Interviewer: How does a binder grip an exposed strand edge and a greasy helical patch ringed by charges? That is the problem posed by this DUF302 domain-containing protein.

The target: MKYGILKETEYEFEEAIIKLNAELQKEGFGILMRIDLDEKFKAKLGIDFKKYTILGACNPKNAHKAILAEENVGLFLPCNVIVYEKGEKTVVAAIKPTIAMSSTENDAVYEIAKEIEESLKRAINSL

The starting minibinder: GKARRAKHYGFPLKNGSKQLAAYAMARLLIKKFEDKDPDLVDLAEDLADDARDGEKLDEDDLERLAQMLRKNGMSEDRVQEVMEILRAAN

Co-folded model of the target and the binder:
Amino acid sequence: MKYGILKETEYEFEEAIIKLNAELQKEGFGILMRIDLDEKFKAKLGIDFKKYTILGACNPKNAHKAILAEENVGLFLPCNVIVYEKGEKTVVAAIKPTIAMSSTENDAVYEIAKEIEESLKRAINSL
Amino acid sequence: GKARRAKHYGFPLKNGSKQLAAYAMARLLIKKFEDKDPDLVDLAEDLADDARDGEKLDEDDLERLAQMLRKNGMSEDRVQEVMEILRAAN
Repeated sequence: MKYGILKETEYEFEEAIIKLNAELQKEGFGILMRIDLDEKFKAKLGIDFKKYTILGACNPKNAHKAILAEENVGLFLPCNVIVYEKGEKTVVAAIKPTIAMSSTENDAVYEIAKEIEESLKRAINSL
Repeated sequence: GKARRAKHYGFPLKNGSKQLAAYAMARLLIKKFEDKDPDLVDLAEDLADDARDGEKLDEDDLERLAQMLRKNGMSEDRVQEVMEILRAAN
């Protein structure tokens, strides 16, 4: 898809998160936060929703380089990675940093975004 | 088990990827055994709450969980993998 790196997996929902976490860690990403949107929708709106989780992934070396190149790039950090149920499958998708950060129109940021994006592709394609 | 804690639908991961893995594993066990073993589910709910809050997982609870998993027919290799993930958060 245009703005994300997506893979459908045969893993159960939480198993997909466990596997994704391990692959991201191999690429130097830590996960800084977890938001379970289905639980938020139930708690705040009283509605049932499919399991849908947002994770905040950060590679600190790349984040540091990006902020040095463009102070306001923090508006696009951390890299969002989503995990959601789709029928019998679990979908994992990460933001494409080259798309998210393109509005900066900053060549140094773009090169860093490419590096981050290749790391995300390796992690997701390894699922 | 313990009294049910309020759910947190968004939380920081102070202890990083190991905390996430332990939480996700506890939730996986809740789902896997929800119609099979209510005592195991109660224990896994307590472990999920502790992991969510970034607290140490009680080793006596972890040993009891391992015994329950074996009793439910989980292979020893899988039990050790589960316990490694949960203990790594400590």

Designer: The binder pairs its backbone with target Leu32, Arg34 and Asp36, while its first helix covers target Ile17 and Ile18. All structures and effects on binding here are computational predictions, not measurements.

Interviewer: Binder Leu13 touches target Ile31, Leu32 and Met33, and binder Ala24 meets target Ile17 and Ile18. What happens with Leu13→Thr/Ala24→Leu?

Designer: Predicted binding drops sharply, with no reliable pose. Lost hydrophobic contact or crowding could be responsible.

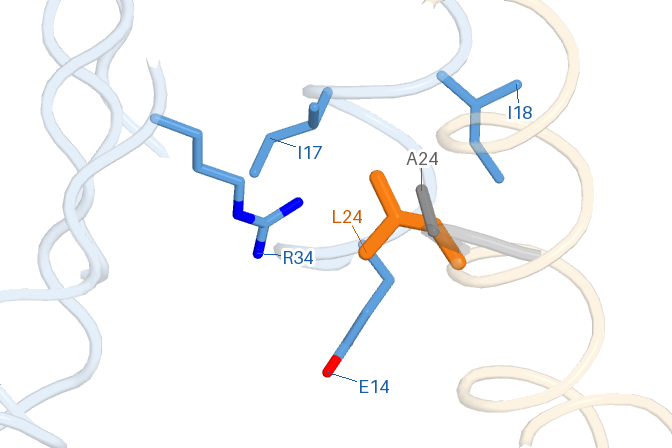
Ala24→Leu near target Ile17 and Ile18, with the old side chain gray, the new orange and target residues blue. Here and below, any dashes link polar atoms that lie close in one sampled model; some don't hold up in repeat predictions, and the text doesn't count them.

Interviewer: Binder Arg78 forms a salt bridge with target Glu15. True or false: Ala24→His/Arg78→Asn would outperform the start.

Designer: False, it is predicted to do far worse, and its placement is uncertain. Both Ala24 replacements add bulk, suggesting limited room, though neither comes alone.

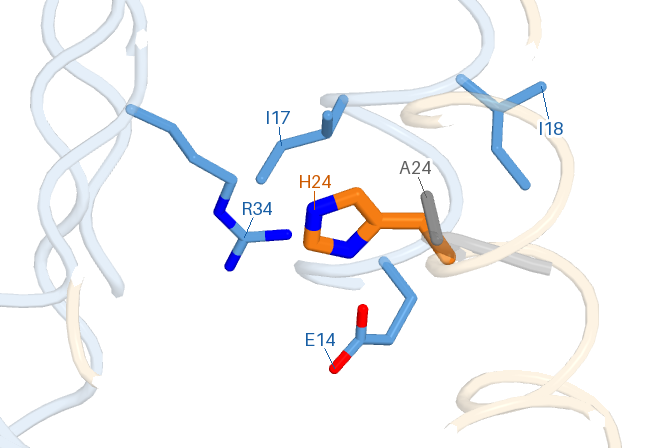
Ala24→His near target Ile17 and Ile18.

Interviewer: Binder Tyr9 and Phe11 pair with the backbone of target Asp36 and Arg34, respectively. What would you anticipate from Tyr9→His/Phe11→Tyr?

Designer: A predicted decline, with no dependable pose to explain it.

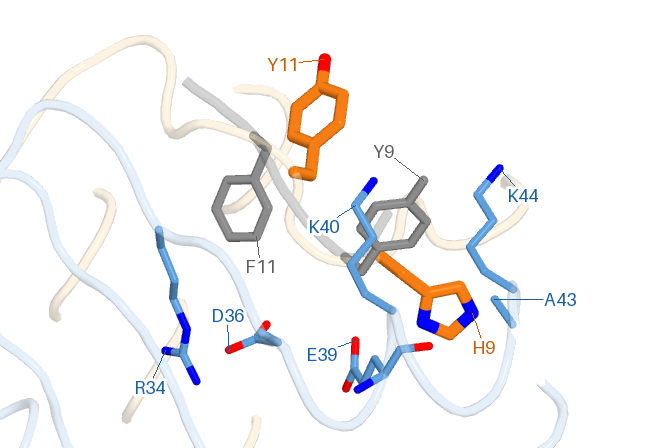
Tyr9→His/Phe11→Tyr near target Arg34, Asp36 and Lys40.

Interviewer: Binder Ser17 hydrogen-bonds to target Asn21 and touches Gln25. Any penalty from Ser17→His?

Designer: None; it's a predicted bonus, and this becomes the working design. Histidine keeps those partners, bonds to the target backbone at Asn21 and Phe29, and reaches Leu24, Gly30 and Ile31. Its polar ring probably fills space serine leaves empty.

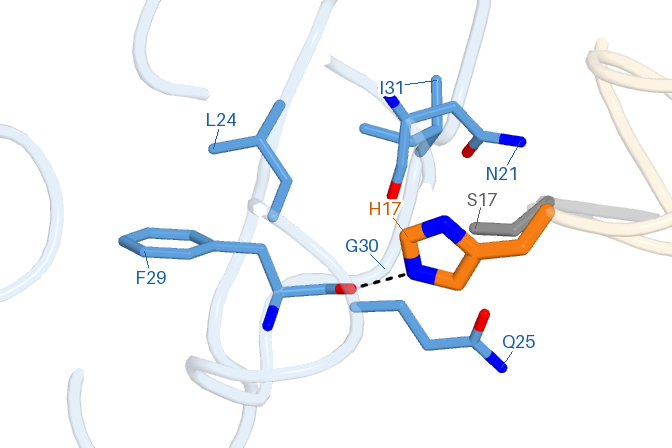
Ser17→His near target Asn21, Phe29 and Ile31.

Interviewer: Binder Leu28 rests against target Glu14 and Glu15. Does Leu28→Pro enhance affinity?

Designer: No, predicted affinity is greatly diminished, and no clear pose emerges. Proline lacks a backbone hydrogen-bond donor and probably disrupts the helix.

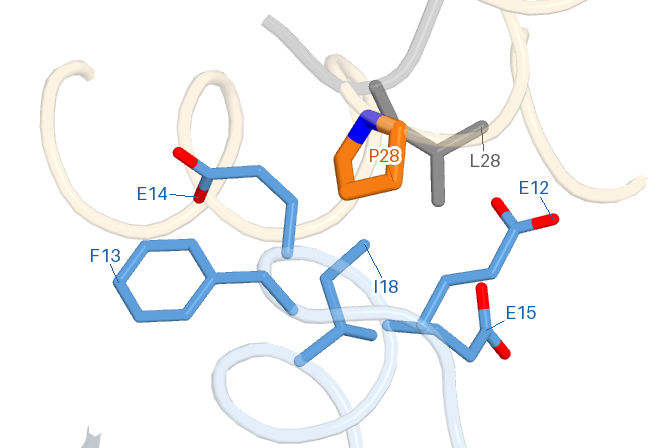
Leu28→Pro laid onto the earlier pose, near target Glu14 and Glu15.

Interviewer: Binder Leu13 lies along the target strand, and binder Ala21 grazes target Ile18 and Asn21. What happens with Leu13→Ile/Ala21→Val?

Designer: Binding is expected to fall steeply, and the pose is uncertain. Both replacements branch near the backbone, which either site might tolerate poorly.

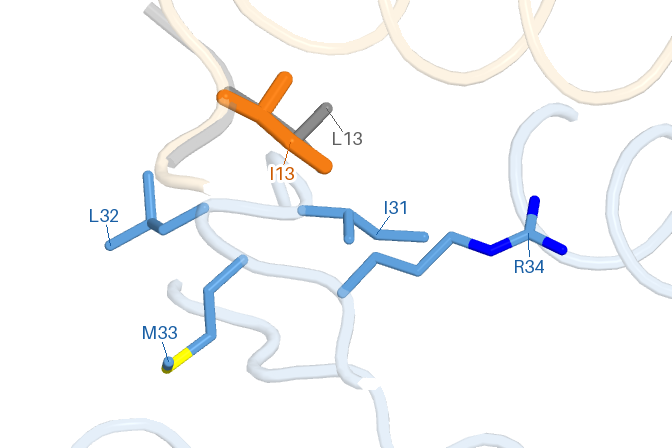
Leu13→Ile near target Ile31, Leu32 and Met33.

Interviewer: Binder Pro12 skims target Leu32 and Met33. True or false: Pro12→Asp/Leu13→Phe would beat the working design.

Designer: False, it is predicted to underperform. Aspartate finds no steady partner, phenylalanine touches only target Leu32, and the backbone bonds to target Leu32 and Asp36 disappear. The strand seems to shift.

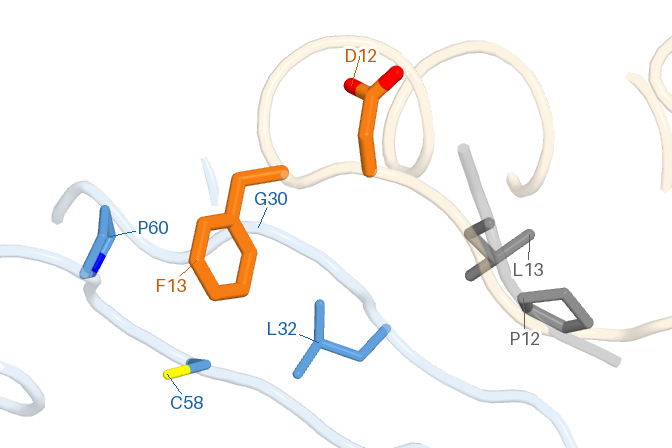
Pro12→Asp/Leu13→Phe near target Gly30 and Leu32, with the old binder laid onto the new pose.

Interviewer: Binder Phe11 lies against target Arg34, and binder Gly16 hardly reaches target Ile31. What would you anticipate from Phe11→Lys/Gly16→Ala?

Designer: A large predicted decline, without a trustworthy pose. Lysine may be a poor substitute for the ring packed against the arginine, or the loop may need glycine's flexibility.

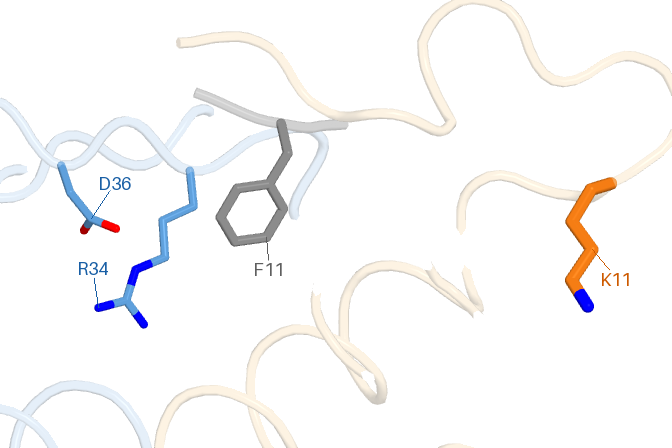
Phe11→Lys laid onto the earlier pose, near target Arg34 and Asp36.

Interviewer: Binder Lys7 brushes target Glu39, and binder Leu13 still covers target Ile31, Leu32 and Met33. Any penalty from Lys7→Arg/Leu13→Asp?

Designer: Yes, a computed penalty. Neither new residue holds a contact, and binder Tyr9 loses target Asp36, Glu39 and Lys40. Aspartate, like the other replacements at 13, probably fits this hydrophobic seat less well than leucine.

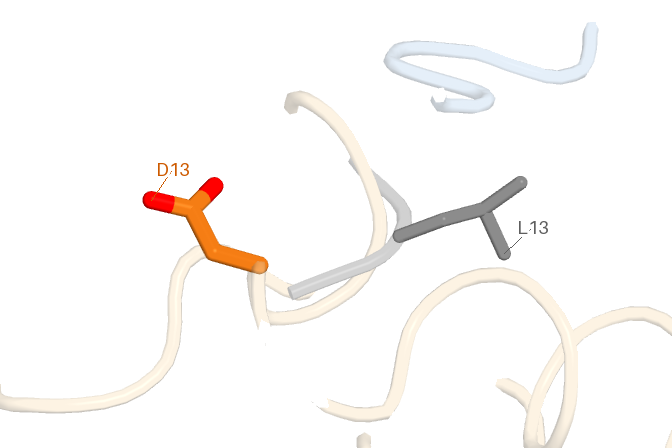
Leu13→Asp, with the old binder laid onto the new pose and no target residue nearby.

Interviewer: Binder Tyr9 touches target Glu39 and Lys40, and binder His17 bonds to target Asn21 and Phe29. Does Tyr9→Phe/His17→Ser enhance affinity?

Designer: No, modelled affinity is diminished. Phenylalanine keeps tyrosine's contacts, while serine loses target Phe29 and much packing, making it the likelier cause.

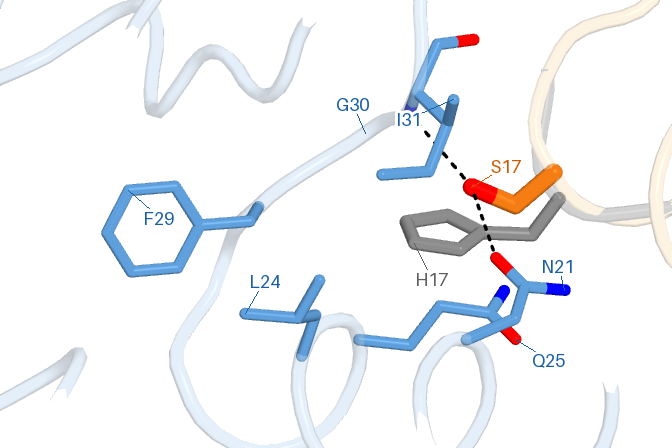
His17→Ser near target Asn21, Phe29 and Ile31.

Interviewer: What happens with Leu28→Tyr, where leucine meets target Glu14 and Glu15?

Designer: Predicted binding stays put, so leucine remains. Tyrosine touches target Glu12 instead, and binder Arg27 loses its salt bridge to target Glu14, perhaps an even trade.

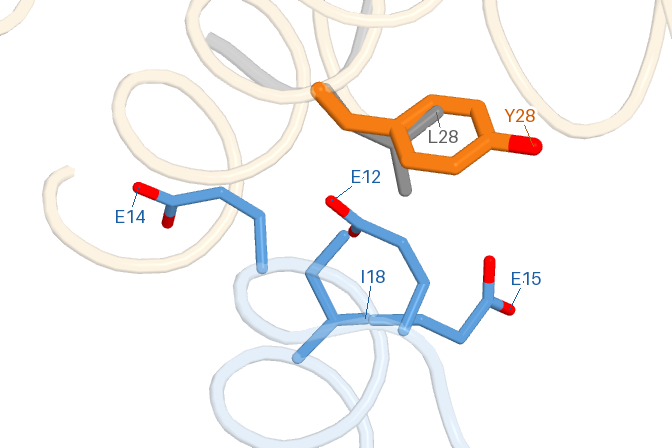
Leu28→Tyr near target Glu12, Glu14 and Glu15.

Interviewer: Binder Gly10 scarcely meets target Arg34 and Ile35. True or false: Gly10→Ala/Leu28→Tyr would outperform the working design.

Designer: True, by prediction, and both edits carry forward. Alanine settles against target Ile35. Since tyrosine alone ties, the added methyl probably supplies the gain.

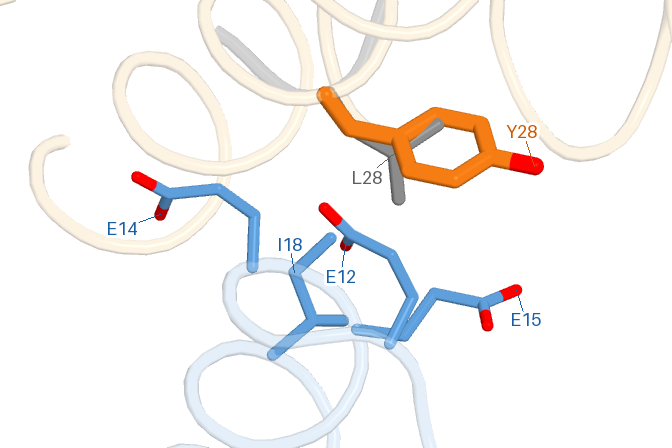
Leu28→Tyr near target Glu12, Glu14 and Glu15.

Interviewer: Binder Phe11 pairs with target Arg34, and binder Ile85 grazes target Ile18. What would you anticipate from Phe11→Trp/Ile85→Leu?

Designer: A large predicted decline. Leucine gains packing against target Ile18, but the backbone bonds to target Arg34 and Asp36 vanish. Tryptophan's bulk may pry the strands apart.

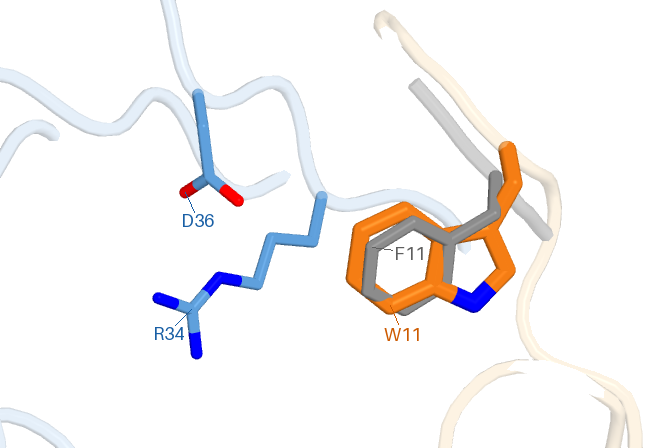
Phe11→Trp near target Arg34 and Asp36.

Interviewer: Binder Ala10 sits against target Ile35. Any penalty from Ala10→Asp?

Designer: Yes, a heavy computed penalty. The contact persists, but pressing a carboxylate against isoleucine probably costs it favorable hydration.

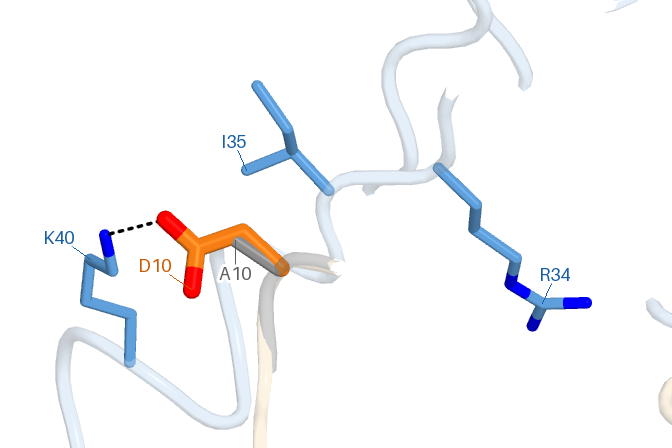
Ala10→Asp near target Arg34, Ile35 and Lys40.

Interviewer: Binder Ala21 and Ile85 both skim target Ile18, and the alanine also brushes target Asn21. Does Ala21→Asn/Ile85→Met enhance affinity?

Designer: Yes, predicted affinity is enhanced, and both edits are kept. The new asparagine hydrogen-bonds to target Asn21, and methionine covers target Ile18. Either could outweigh the contacts lost at binder His17 and Ala24.

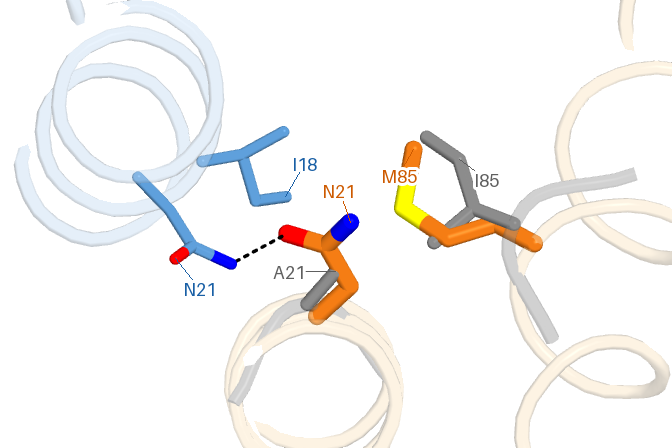
Ala21→Asn/Ile85→Met near target Ile18 and Asn21.

Interviewer: Binder Arg64 has no lasting target contact. What happens with Arg64→Glu?

Designer: Binding is expected to stay level, so arginine remains. Glutamate also lies off the interface, and losing binder Lys31's salt bridge to target Glu85 apparently costs little.

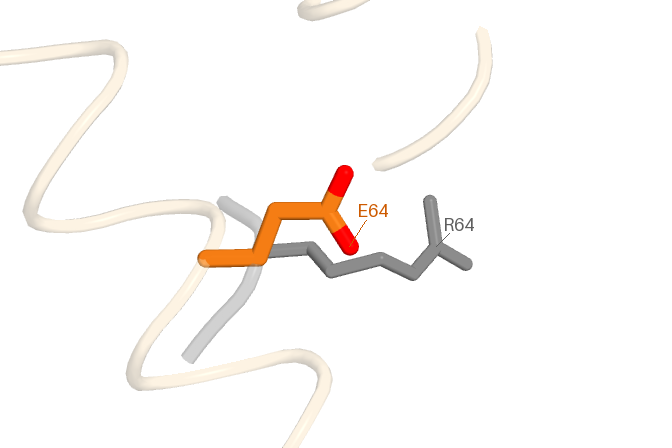
Arg64→Glu, with no target residue nearby.

Interviewer: Binder His17 still bonds to target Asn21 and Phe29. True or false: His17→Ser alone would outperform the working design.

Designer: False, it is predicted to underperform. Serine keeps the bonds to target Asn21 but loses Phe29 and the surrounding packing, suggesting that the ring's reach matters.

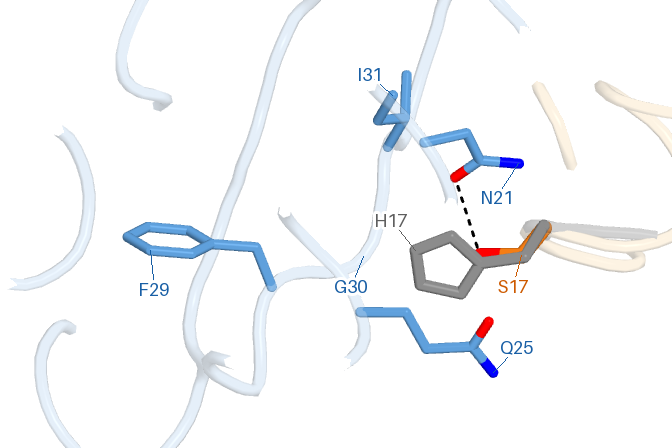
His17→Ser near target Asn21, Gln25 and Phe29.

Interviewer: Binder Pro12 lightly touches target Leu32 and Met33, while binder Lys36 has no steady partner. What would you anticipate from Pro12→Thr/Lys36→Val?

Designer: A steep predicted decline. Contacts at both sites are unchanged, but binder His17 loses target Ile31 and binder Leu20 loses target Leu55. Proline's rigidity may help position the interface.

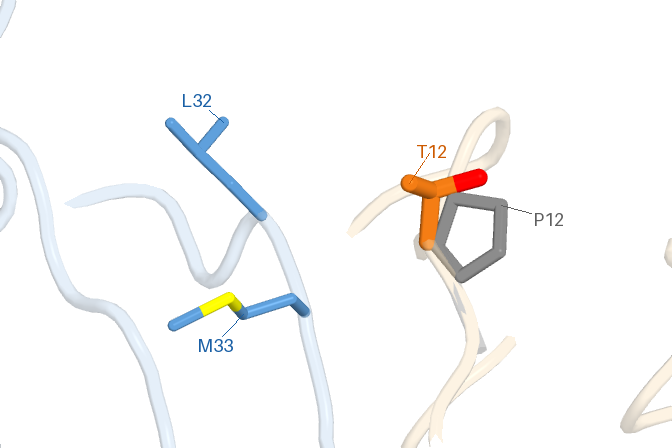
Pro12→Thr near target Leu32 and Met33.

Interviewer: Neither binder Lys36 nor Asp42 holds on to the target. Any penalty from Lys36→Val/Asp42→Glu?

Designer: Yes, a predicted penalty. Neither replacement engages the target, and the contacts don't explain the result.

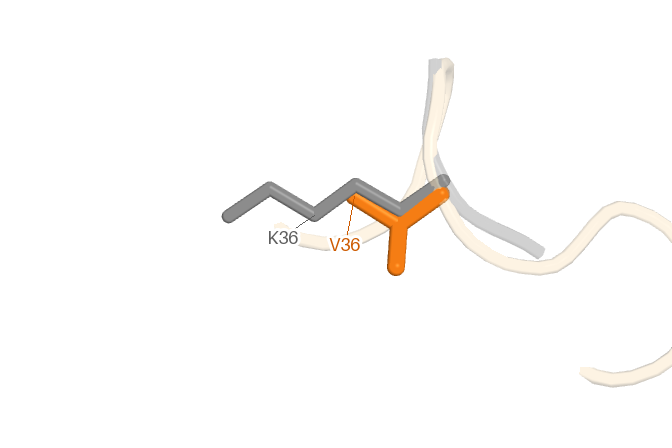
Lys36→Val, with no target residue nearby.

Interviewer: Which candidate comes out best overall?

Designer: The one carrying Gly10→Ala/Ser17→His/Ala21→Asn/Leu28→Tyr/Ile85→Met. It has a confidently modelled interface and is predicted to bind far better than the start.

Its sequence: GKARRAKHYAFPLKNGHKQLNAYAMARYLIKKFEDKDPDLVDLAEDLADDARDGEKLDEDDLERLAQMLRKNGMSEDRVQEVMEMLRAAN

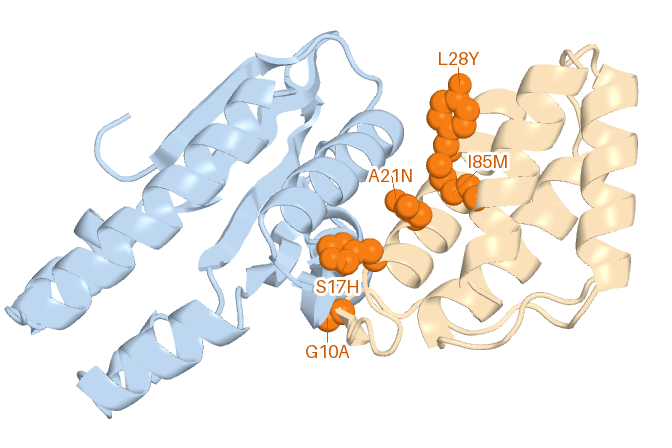
The final complex, with the target pale blue, the binder pale orange and side chains that differ from the start as orange spheres.

Interviewer: What does this target want from a binder?

Designer: The predictions favor backbone pairing through binder positions 9, 11 and 13, with aromatic tyrosine at 9, a small nonpolar alanine at 10, phenylalanine at 11 and leucine at 13. In the binder's helix, they favor histidine at 17 for both hydrogen bonding and packing, with Leu20, a small Ala24 and Met25 covering the hydrophobic patch. Binder Asn21 and Met85 are favored as a pair, and binder Arg27 meets target Asp36 and Glu39.

They argue against aspartate at 10 and proline at 28. Less certainly, because those edits come in pairs, they disfavor bulk at 24 and the replacements tried at 11, 12, 13 and 36.